# A nanobody against an iron-molybdenum cofactor biosynthesis domain

The target is a dinitrogenase iron-molybdenum cofactor biosynthesis domain-containing protein, possibly a single domain of it. The site is a largely hydrophobic stretch of β-strands, bordered by loops and helices that carry acidic side chains.

Target sequence: MIKVAFFTNDLKTIDAHFGSSEQFMVYDVDTNGSTLLGVVLTGEERTEGRVALLQEEGIDMLYCIEIGPAAAAKVVNSKIFPMKYKTAVSIEEELEKLSTMLGSNPPPFIQKIIEKRG

Starting nanobody: EVQLVESGGGLVQPGGSLTLSCAASGFSSSNYQFAWYRQAPGKKRELVAFILVNGQTVYMDSVKGRFTISRDNAKNSVYLQMNSLRAEDTAVYYCAARRPRNLHPSWGQGTLVTVSS

Co-folded model of the target and the binder:
Amino acid sequence: MIKVAFFTNDLKTIDAHFGSSEQFMVYDVDTNGSTLLGVVLTGEERTEGRVALLQEEGIDMLYCIEIGPAAAAKVVNSKIFPMKYKTAVSIEEELEKLSTMLGSNPPPFIQKIIEKRG
Amino acid sequence: EVQLVESGGGLVQPGGSLTLSCAASGFSSSNYQFAWYRQAPGKKRELVAFILVNGQTVYMDSVKGRFTISRDNAKNSVYLQMNSLRAEDTAVYYCAARRPRNLHPSWGQGTLVTVSS
């Protein structure tokens, strides 16, 4: 089981930038599927505050459309793996892909997350 | 602090309708986000519908077009209108409340919905 955050404006697609999004959705994901845990409002927080919110929720991975290199470094230093997309992508489709990957051939960075949790 | 009490469950025929209610009590809950979850025997608890402070909603695919979540902040209440019920909708339905930060949920006790001929 891993916790993932989706930076999203419409609650359906990964369409928001890490630094400017007003919210992120939080899911638990395992081999059997995913569960929405809630939506975190970022408020006026800048990069440091956004990383703190992610850490408070125990986030392992985040999904966004863009993240600046300084922000990405801070996220990685906090043991959170950022996934960037060039265009908006369906959250539901990415959750299905992640759940399937967890049950078959997780890549090394996912294996590290699982080891860290367990 | 937030206490949640579900009601409105019962036995209903396929194709029928039910309205579930969730009464929230405690200090002002207008800054909470609410959800309905359900759990069928032998299955994990799954999200049915979610409603944010600003009124935005999320539904699981199998209930879209049949179920409607709503909230009445003046009554501190959340509702789930369930139409066109199917046997696979049989489950215990739970109301949940979360702050927009620190998403640790408060849960109700659950209300049983049985869809059977």

Numbering runs sequentially along each chain rather than by an antibody scheme. Structures and binding outcomes alike are computed, not measured, and the comparisons rest on a model's scoring of the interface.

## CDR3 and CDR2 across the target's strands

The first design makes L103F in CDR3. The binder's Leu103 lies against the target's Val26, Gly38, Val40 and Glu57, and its backbone hydrogen bonds to Glu57. The mutation is predicted to diminish binding sharply relative to the start. No reliable pose emerges, but a rigid ring may fit poorly where the branched leucine sits.

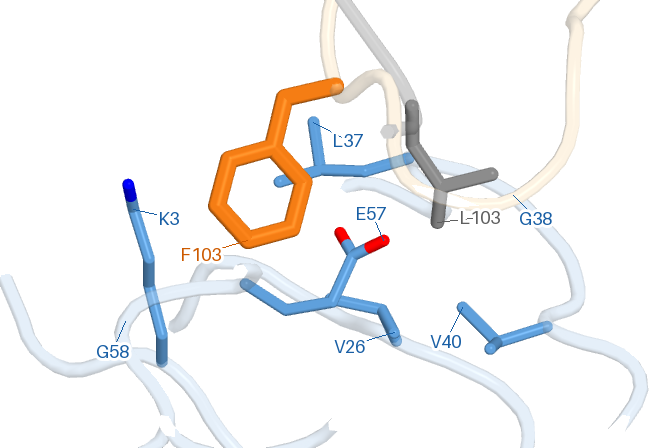
L103F, with the old side chain in gray, the new one in orange and target residues, including Val26, Val40 and Glu57, in blue. These views use one predicted model apiece and draw its polar contacts as dashes; the text counts only contacts that most of the models share.

P100V and N102G come together. The binder's Pro100 rests on target Leu41 and shares a main-chain hydrogen bond with it, while the backbone of Asn102 bonds to target Glu57. This design underperforms the start in silico. Its placement is uncertain, and either substitution could loosen the loop.

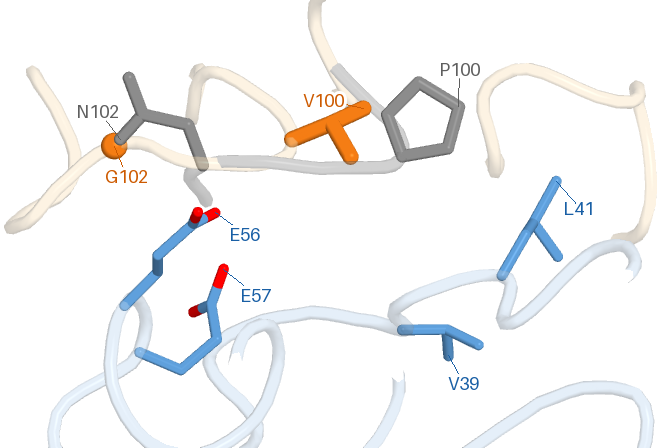
P100V and N102G beside target Val39, Leu41, Glu56 and Glu57.

In CDR2, Q56T shortens a glutamine that leans on the target's Leu11. The result is inferior to the start by the score. Threonine may lack the necessary reach, though there is no dependable pose to confirm it.

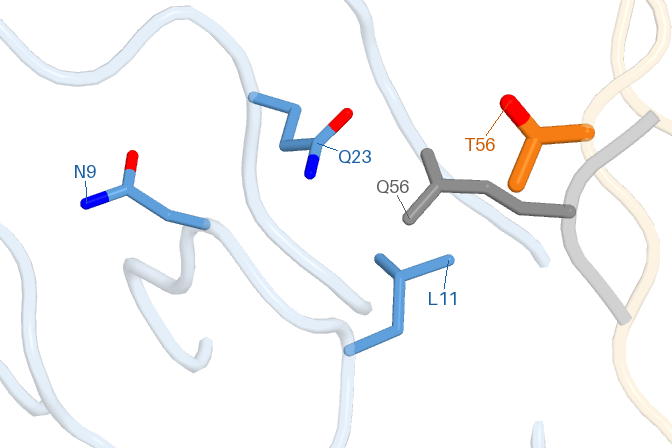
Q56T with target Asn9, Leu11 and Gln23.

The next design combines R101Y and N102H. The binder's Arg101 forms a salt bridge with target Glu45 and touches target Leu53, next to the bond from Asn102 to Glu57. Against the start, the pair is predicted to be very damaging. The complex is not modelled with confidence, but losing a positive charge among glutamates is a plausible cost.

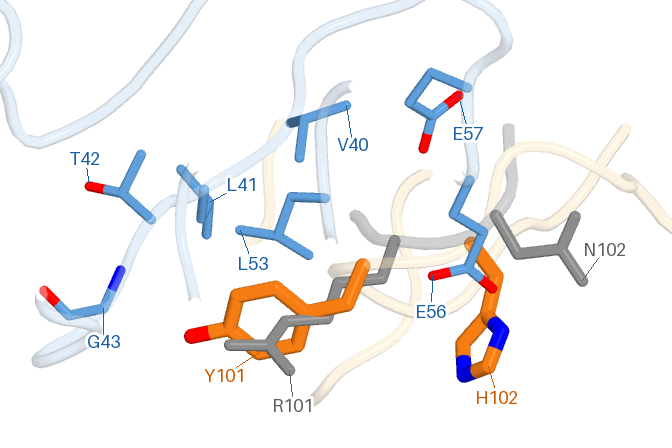
R101Y and N102H near target Leu41, Leu53, Glu56 and Glu57.

L52F is also tried with R101Y, changing the CDR2 leucine that contacts target Leu11 and Val39 along with the arginine that pairs with Glu45. This underperforms the start by a wide margin in silico, with no trustworthy pose. Suspicion falls on the recurring R101Y, although neither design isolates it.

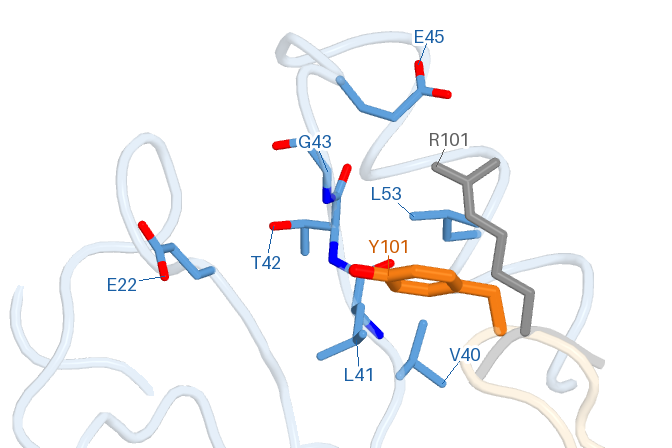
R101Y laid onto the earlier design's pose, near target Leu41, Glu45 and Leu53.

Q56Y and N102Y put tyrosines in both loops, replacing the glutamine on target Leu11 and the asparagine whose backbone meets target Glu57. Predicted binding falls far below that of the start. With the binder's position unresolved, the contacts cannot say which ring is responsible.

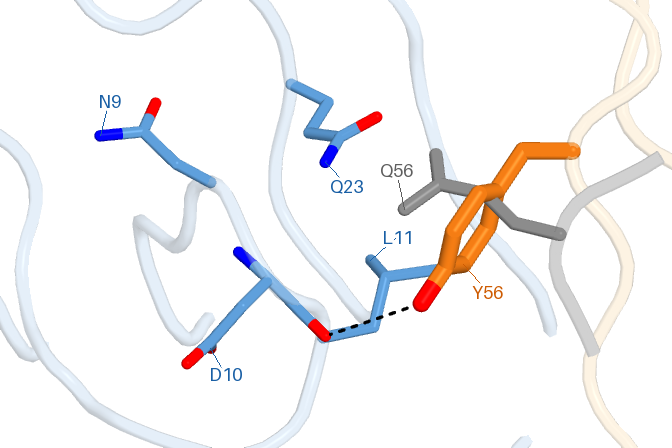
Q56Y among target Asn9, Asp10, Leu11 and Gln23.

## Along target Leu37 to Leu41 and the neighbouring helix

The start is still the best design so far when R98Q alters its CDR3. Arg98 lies against target Leu37 and hydrogen bonds to that residue's backbone. The glutamine variant outperforms the start in silico and is carried forward. Gln98 only grazes target Leu37 and Gly38. Elsewhere, the binder's Gln33 loses its packing against Val39, and Asn102 its bond to Glu57, so the contacts do not explain the gain.

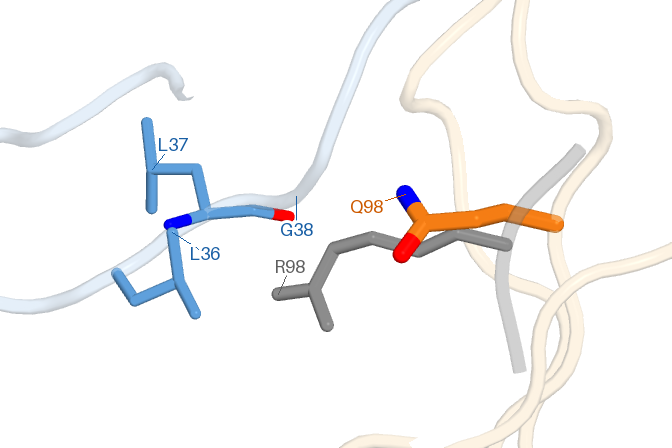
R98Q alongside target Leu36, Leu37 and Gly38.

On that background, P100N replaces the proline that sits on target Leu41 and pairs with its main chain. The mutation is predicted to boost binding, and this becomes the best design so far. Asn100 keeps both interactions. Asn102 regains its bond to target Glu57, and Gln56 gains one to the backbone of target Asn9. Arg101 trades target Glu45 for Glu56 as its salt-bridge partner and gives up a bond to the Leu41 backbone. Asparagine may let the loop settle more favorably, though removing proline is not sufficient in the design with P100V and N102G.

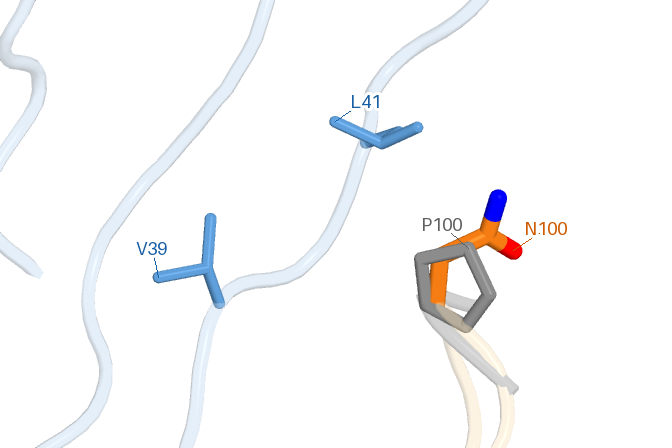
P100N next to target Val39 and Leu41.

L52A and N102Y are added together. Leu52 contacts target Leu11 and Val39, while Asn102 now touches target Glu56 as well as bonding to Glu57. The combination is superior by the score, so both mutations join R98Q and P100N in the best design so far. Tyr102 preserves the asparagine's contacts, and Ala52 scarcely reaches Leu11. The binder's Phe50 exchanges contact with target Leu37 for Val39, and Gln56 picks up target Asp10. Alanine may make room for Phe50, or tyrosine may cover the helix better, but neither can be credited alone. Since Tyr102 is acceptable here, Q56Y looks the likelier liability in the earlier double-tyrosine design.

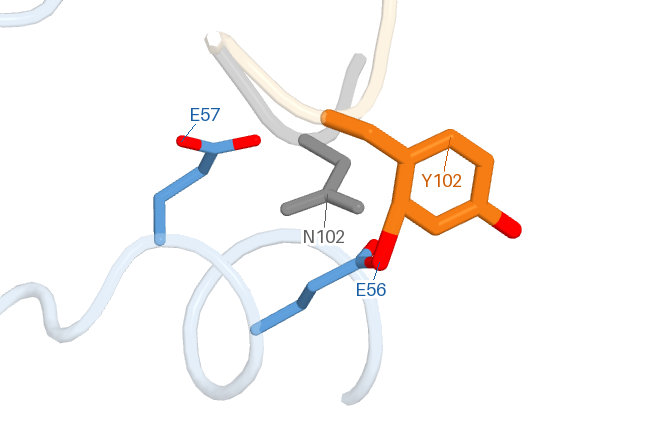
N102Y against target Glu56 and Glu57.

## The surface around target Val39 and Leu11

In CDR1, Q33L replaces a glutamine that, in the current model, rests on target Val39 and hydrogen bonds to its backbone. Compared with the best design so far, this is predicted to be highly damaging. The pose shifts and Leu33 meets Leu41 instead. Gln98 and Leu103 pick up contacts with Val39, but Phe50 leaves target Leu36, and Gln56 loses its bonds to target Asn9 and Gln23. A leucine side chain cannot hydrogen bond, so the amide probably helps hold the binder in register.

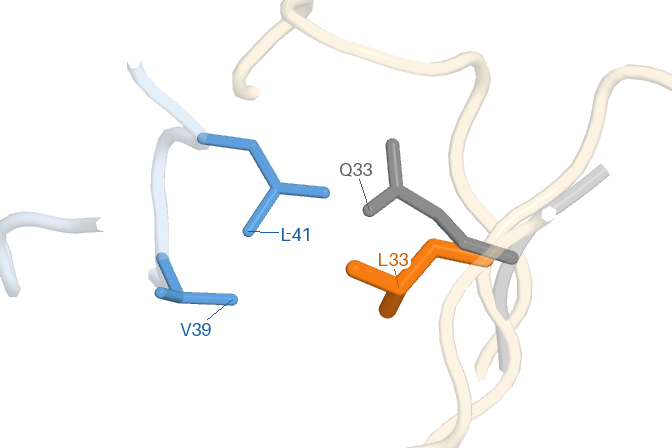
Q33L with target Val39 and Leu41, the old binder laid onto the new pose.

V58F enlarges a CDR2 valine nestled against target Leu11 and Leu36. By the score, it is far inferior to the best design so far. Phe58 merely brushes target Leu11, Met25, Tyr27 and Leu36, and Gln56 comes away from Asp10. The ring seems too large to seat here.

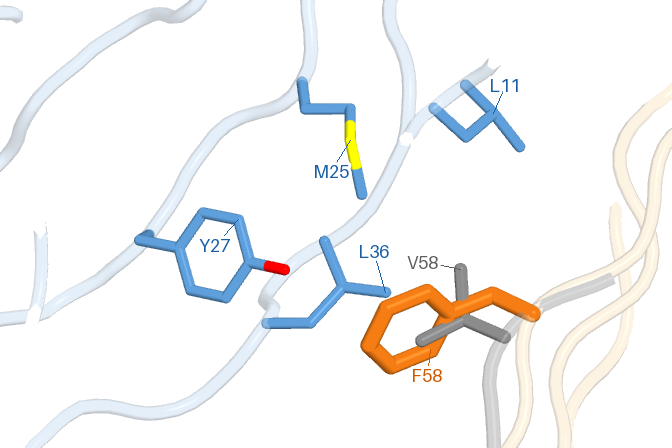
V58F facing target Leu11, Met25, Tyr27 and Leu36.

## The CDR3 tip and the acidic rim

R101E reverses the charge of Arg101, which pairs with target Glu45 again in the best design so far. Binding is predicted to diminish greatly. Glu101 makes only glancing contact with target Val40 and Glu57, and the Tyr102 backbone loses its bond to Glu57. Repulsion from the acidic rim is likely, and a need for positive charge would also fit both R101Y designs.

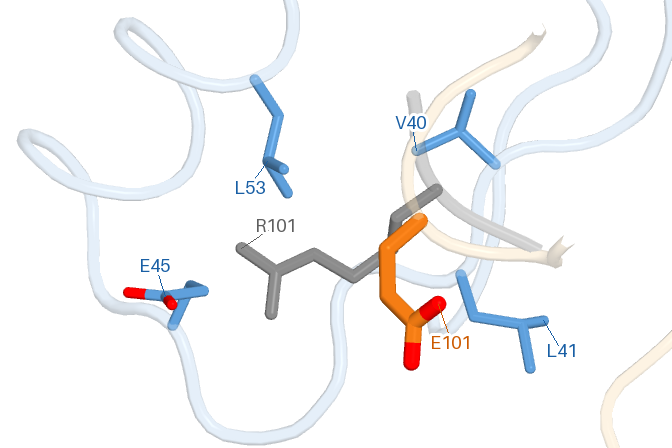
R101E near target Val40, Leu41, Glu45 and Leu53.

L103W changes the leucine that now covers target Val26, Leu37, Gly38, Val40 and Glu57. In silico, it badly underperforms the best design so far. Trp103 touches the same residues and hydrogen bonds to Glu57, but the backbone bonds from positions 102 and 103 to that glutamate disappear, as does the contact between Tyr102 and target Glu56. The indole probably pushes the loop off the helix, a problem of bulk that would fit L103F too.

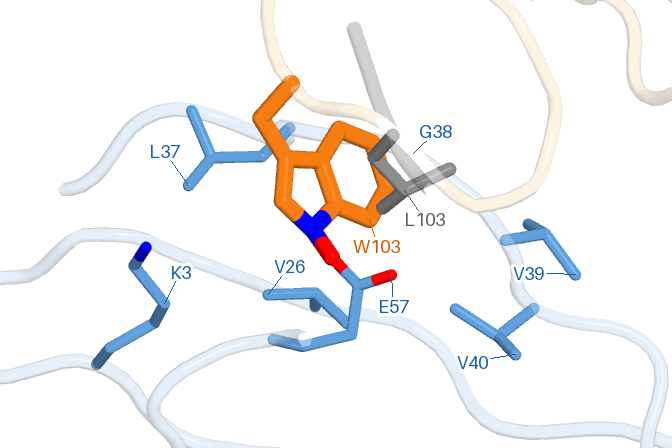
L103W amid target Val26, Leu37, Gly38, Val40 and Glu57.

Y102G removes the ring lying on target Glu56, at a position whose backbone bonds to Glu57. The design is much inferior by the score to the best so far. Gly102 retains that bond, but Asn100 loses its main-chain pairing with Leu41, and Gln56 and Val58 lose contact with target Asp10 and Leu36, respectively. Lost packing and added flexibility may both contribute, consistent with the earlier design containing Gly102.

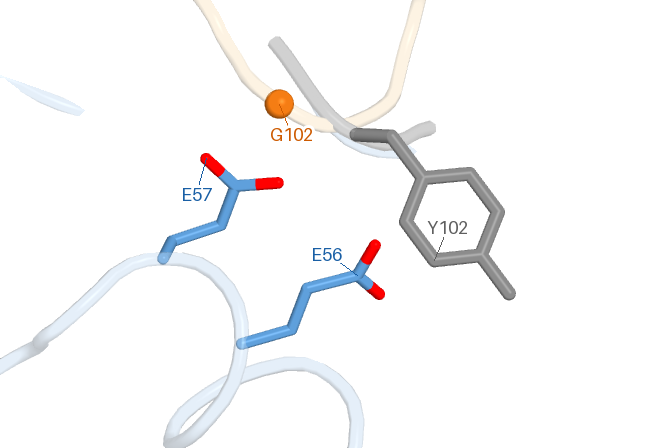
Y102G beside target Glu56 and Glu57.

## CDR1 and CDR2 at the strands

Q33N keeps the amide that bonds to the backbone of target Val39 but shortens its tether by one carbon. Relative to the best design so far, it is predicted to be severely damaging. No pose is well supported, though asparagine may simply fall short of the strand.

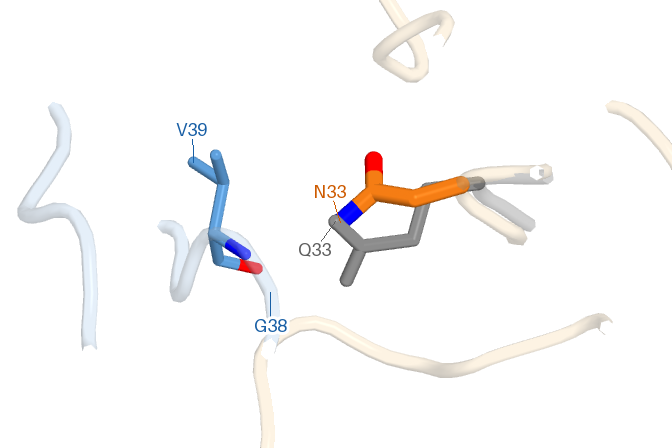
Q33N laid onto the earlier design's pose, by target Gly38 and Val39.

V58L adds a carbon to the valine that contacts target Leu11 and Leu36. It underperforms the best design so far in silico. Leu58 keeps Leu11 but meets target Lys12 in place of Leu36. Together with the larger penalty for phenylalanine, this suggests a space suited to a compact side chain.

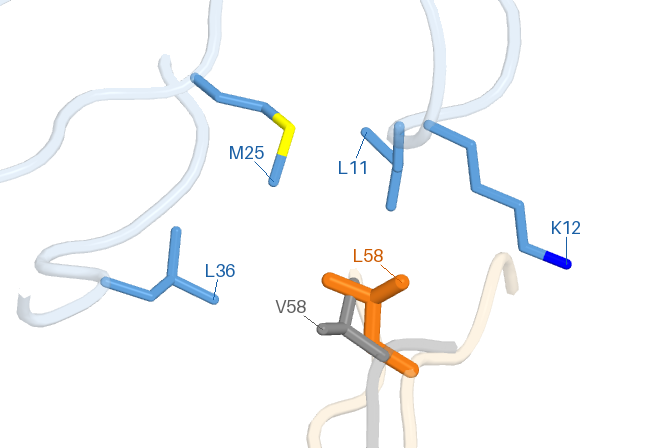
V58L with target Leu11, Lys12, Met25 and Leu36.

Q33Y substitutes an aromatic ring for the glutamine that touches and bonds to target Val39. Predicted binding drops steeply from the best design so far, and the binder cannot be placed reliably. As with leucine and asparagine, the likely trouble is that tyrosine cannot put a polar group where glutamine does.

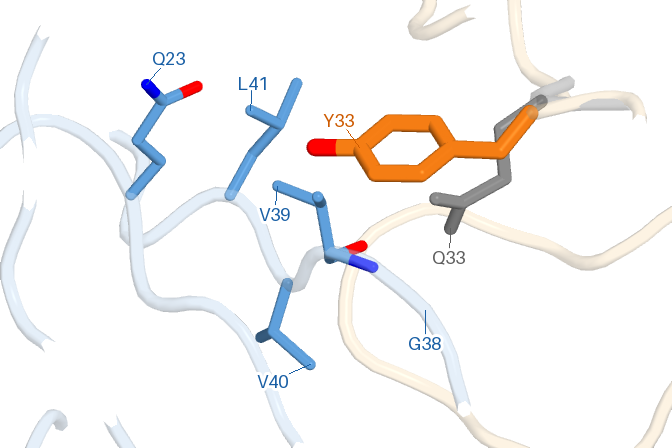
Q33Y laid onto the earlier design's pose, near target Gln23, Val39 and Leu41.

## What the interface favors

The best design overall carries L52A, R98Q, P100N and N102Y. It far outperforms the start in silico, and its interface is predicted with confidence.

Final nanobody: EVQLVESGGGLVQPGGSLTLSCAASGFSSSNYQFAWYRQAPGKKRELVAFIAVNGQTVYMDSVKGRFTISRDNAKNSVYLQMNSLRAEDTAVYYCAAQRNRYLHPSWGQGTLVTVSS

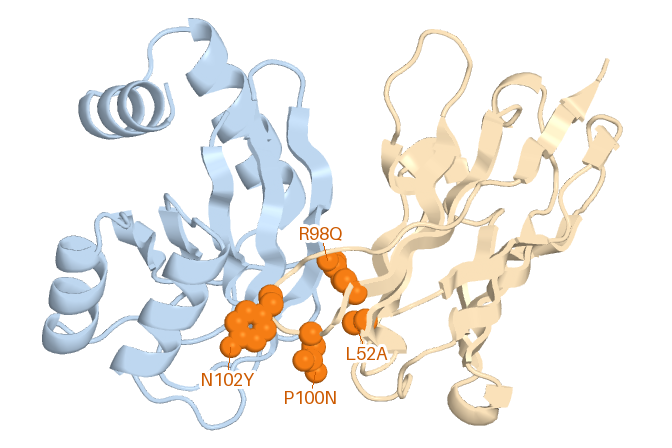
The whole final complex, with the target in pale blue, the binder in pale orange and side chains that differ from the start as orange spheres.

The predictions favor a binder that hydrogen bonds to the target's exposed strand backbone, with Gln98 at Leu37, Gln33 at Val39 and the main chain of Asn100 at Leu41. Glutamine is preferred to arginine at 98, and asparagine to proline at 100. Another long amide, Gln56, reaches the target's Asn9 backbone and Gln23.

Around these bonds, they favor closely fitted hydrophobic groups: Leu103 over target Val26 and Val40, Val58 against Leu11 and Leu36, and Phe50 across Leu36, Gly38 and Val39. At the acidic rim they favor a positive Arg101 and a CDR3 backbone free to bond to target Glu57. Tyr102, lying on target Glu56, is favored in combination with a small Ala52.

The predictions argue against aromatic rings at binder positions 58 and 103, glycine at 102, a negative charge at 101, threonine at 56, and changing the length or polarity of Gln33.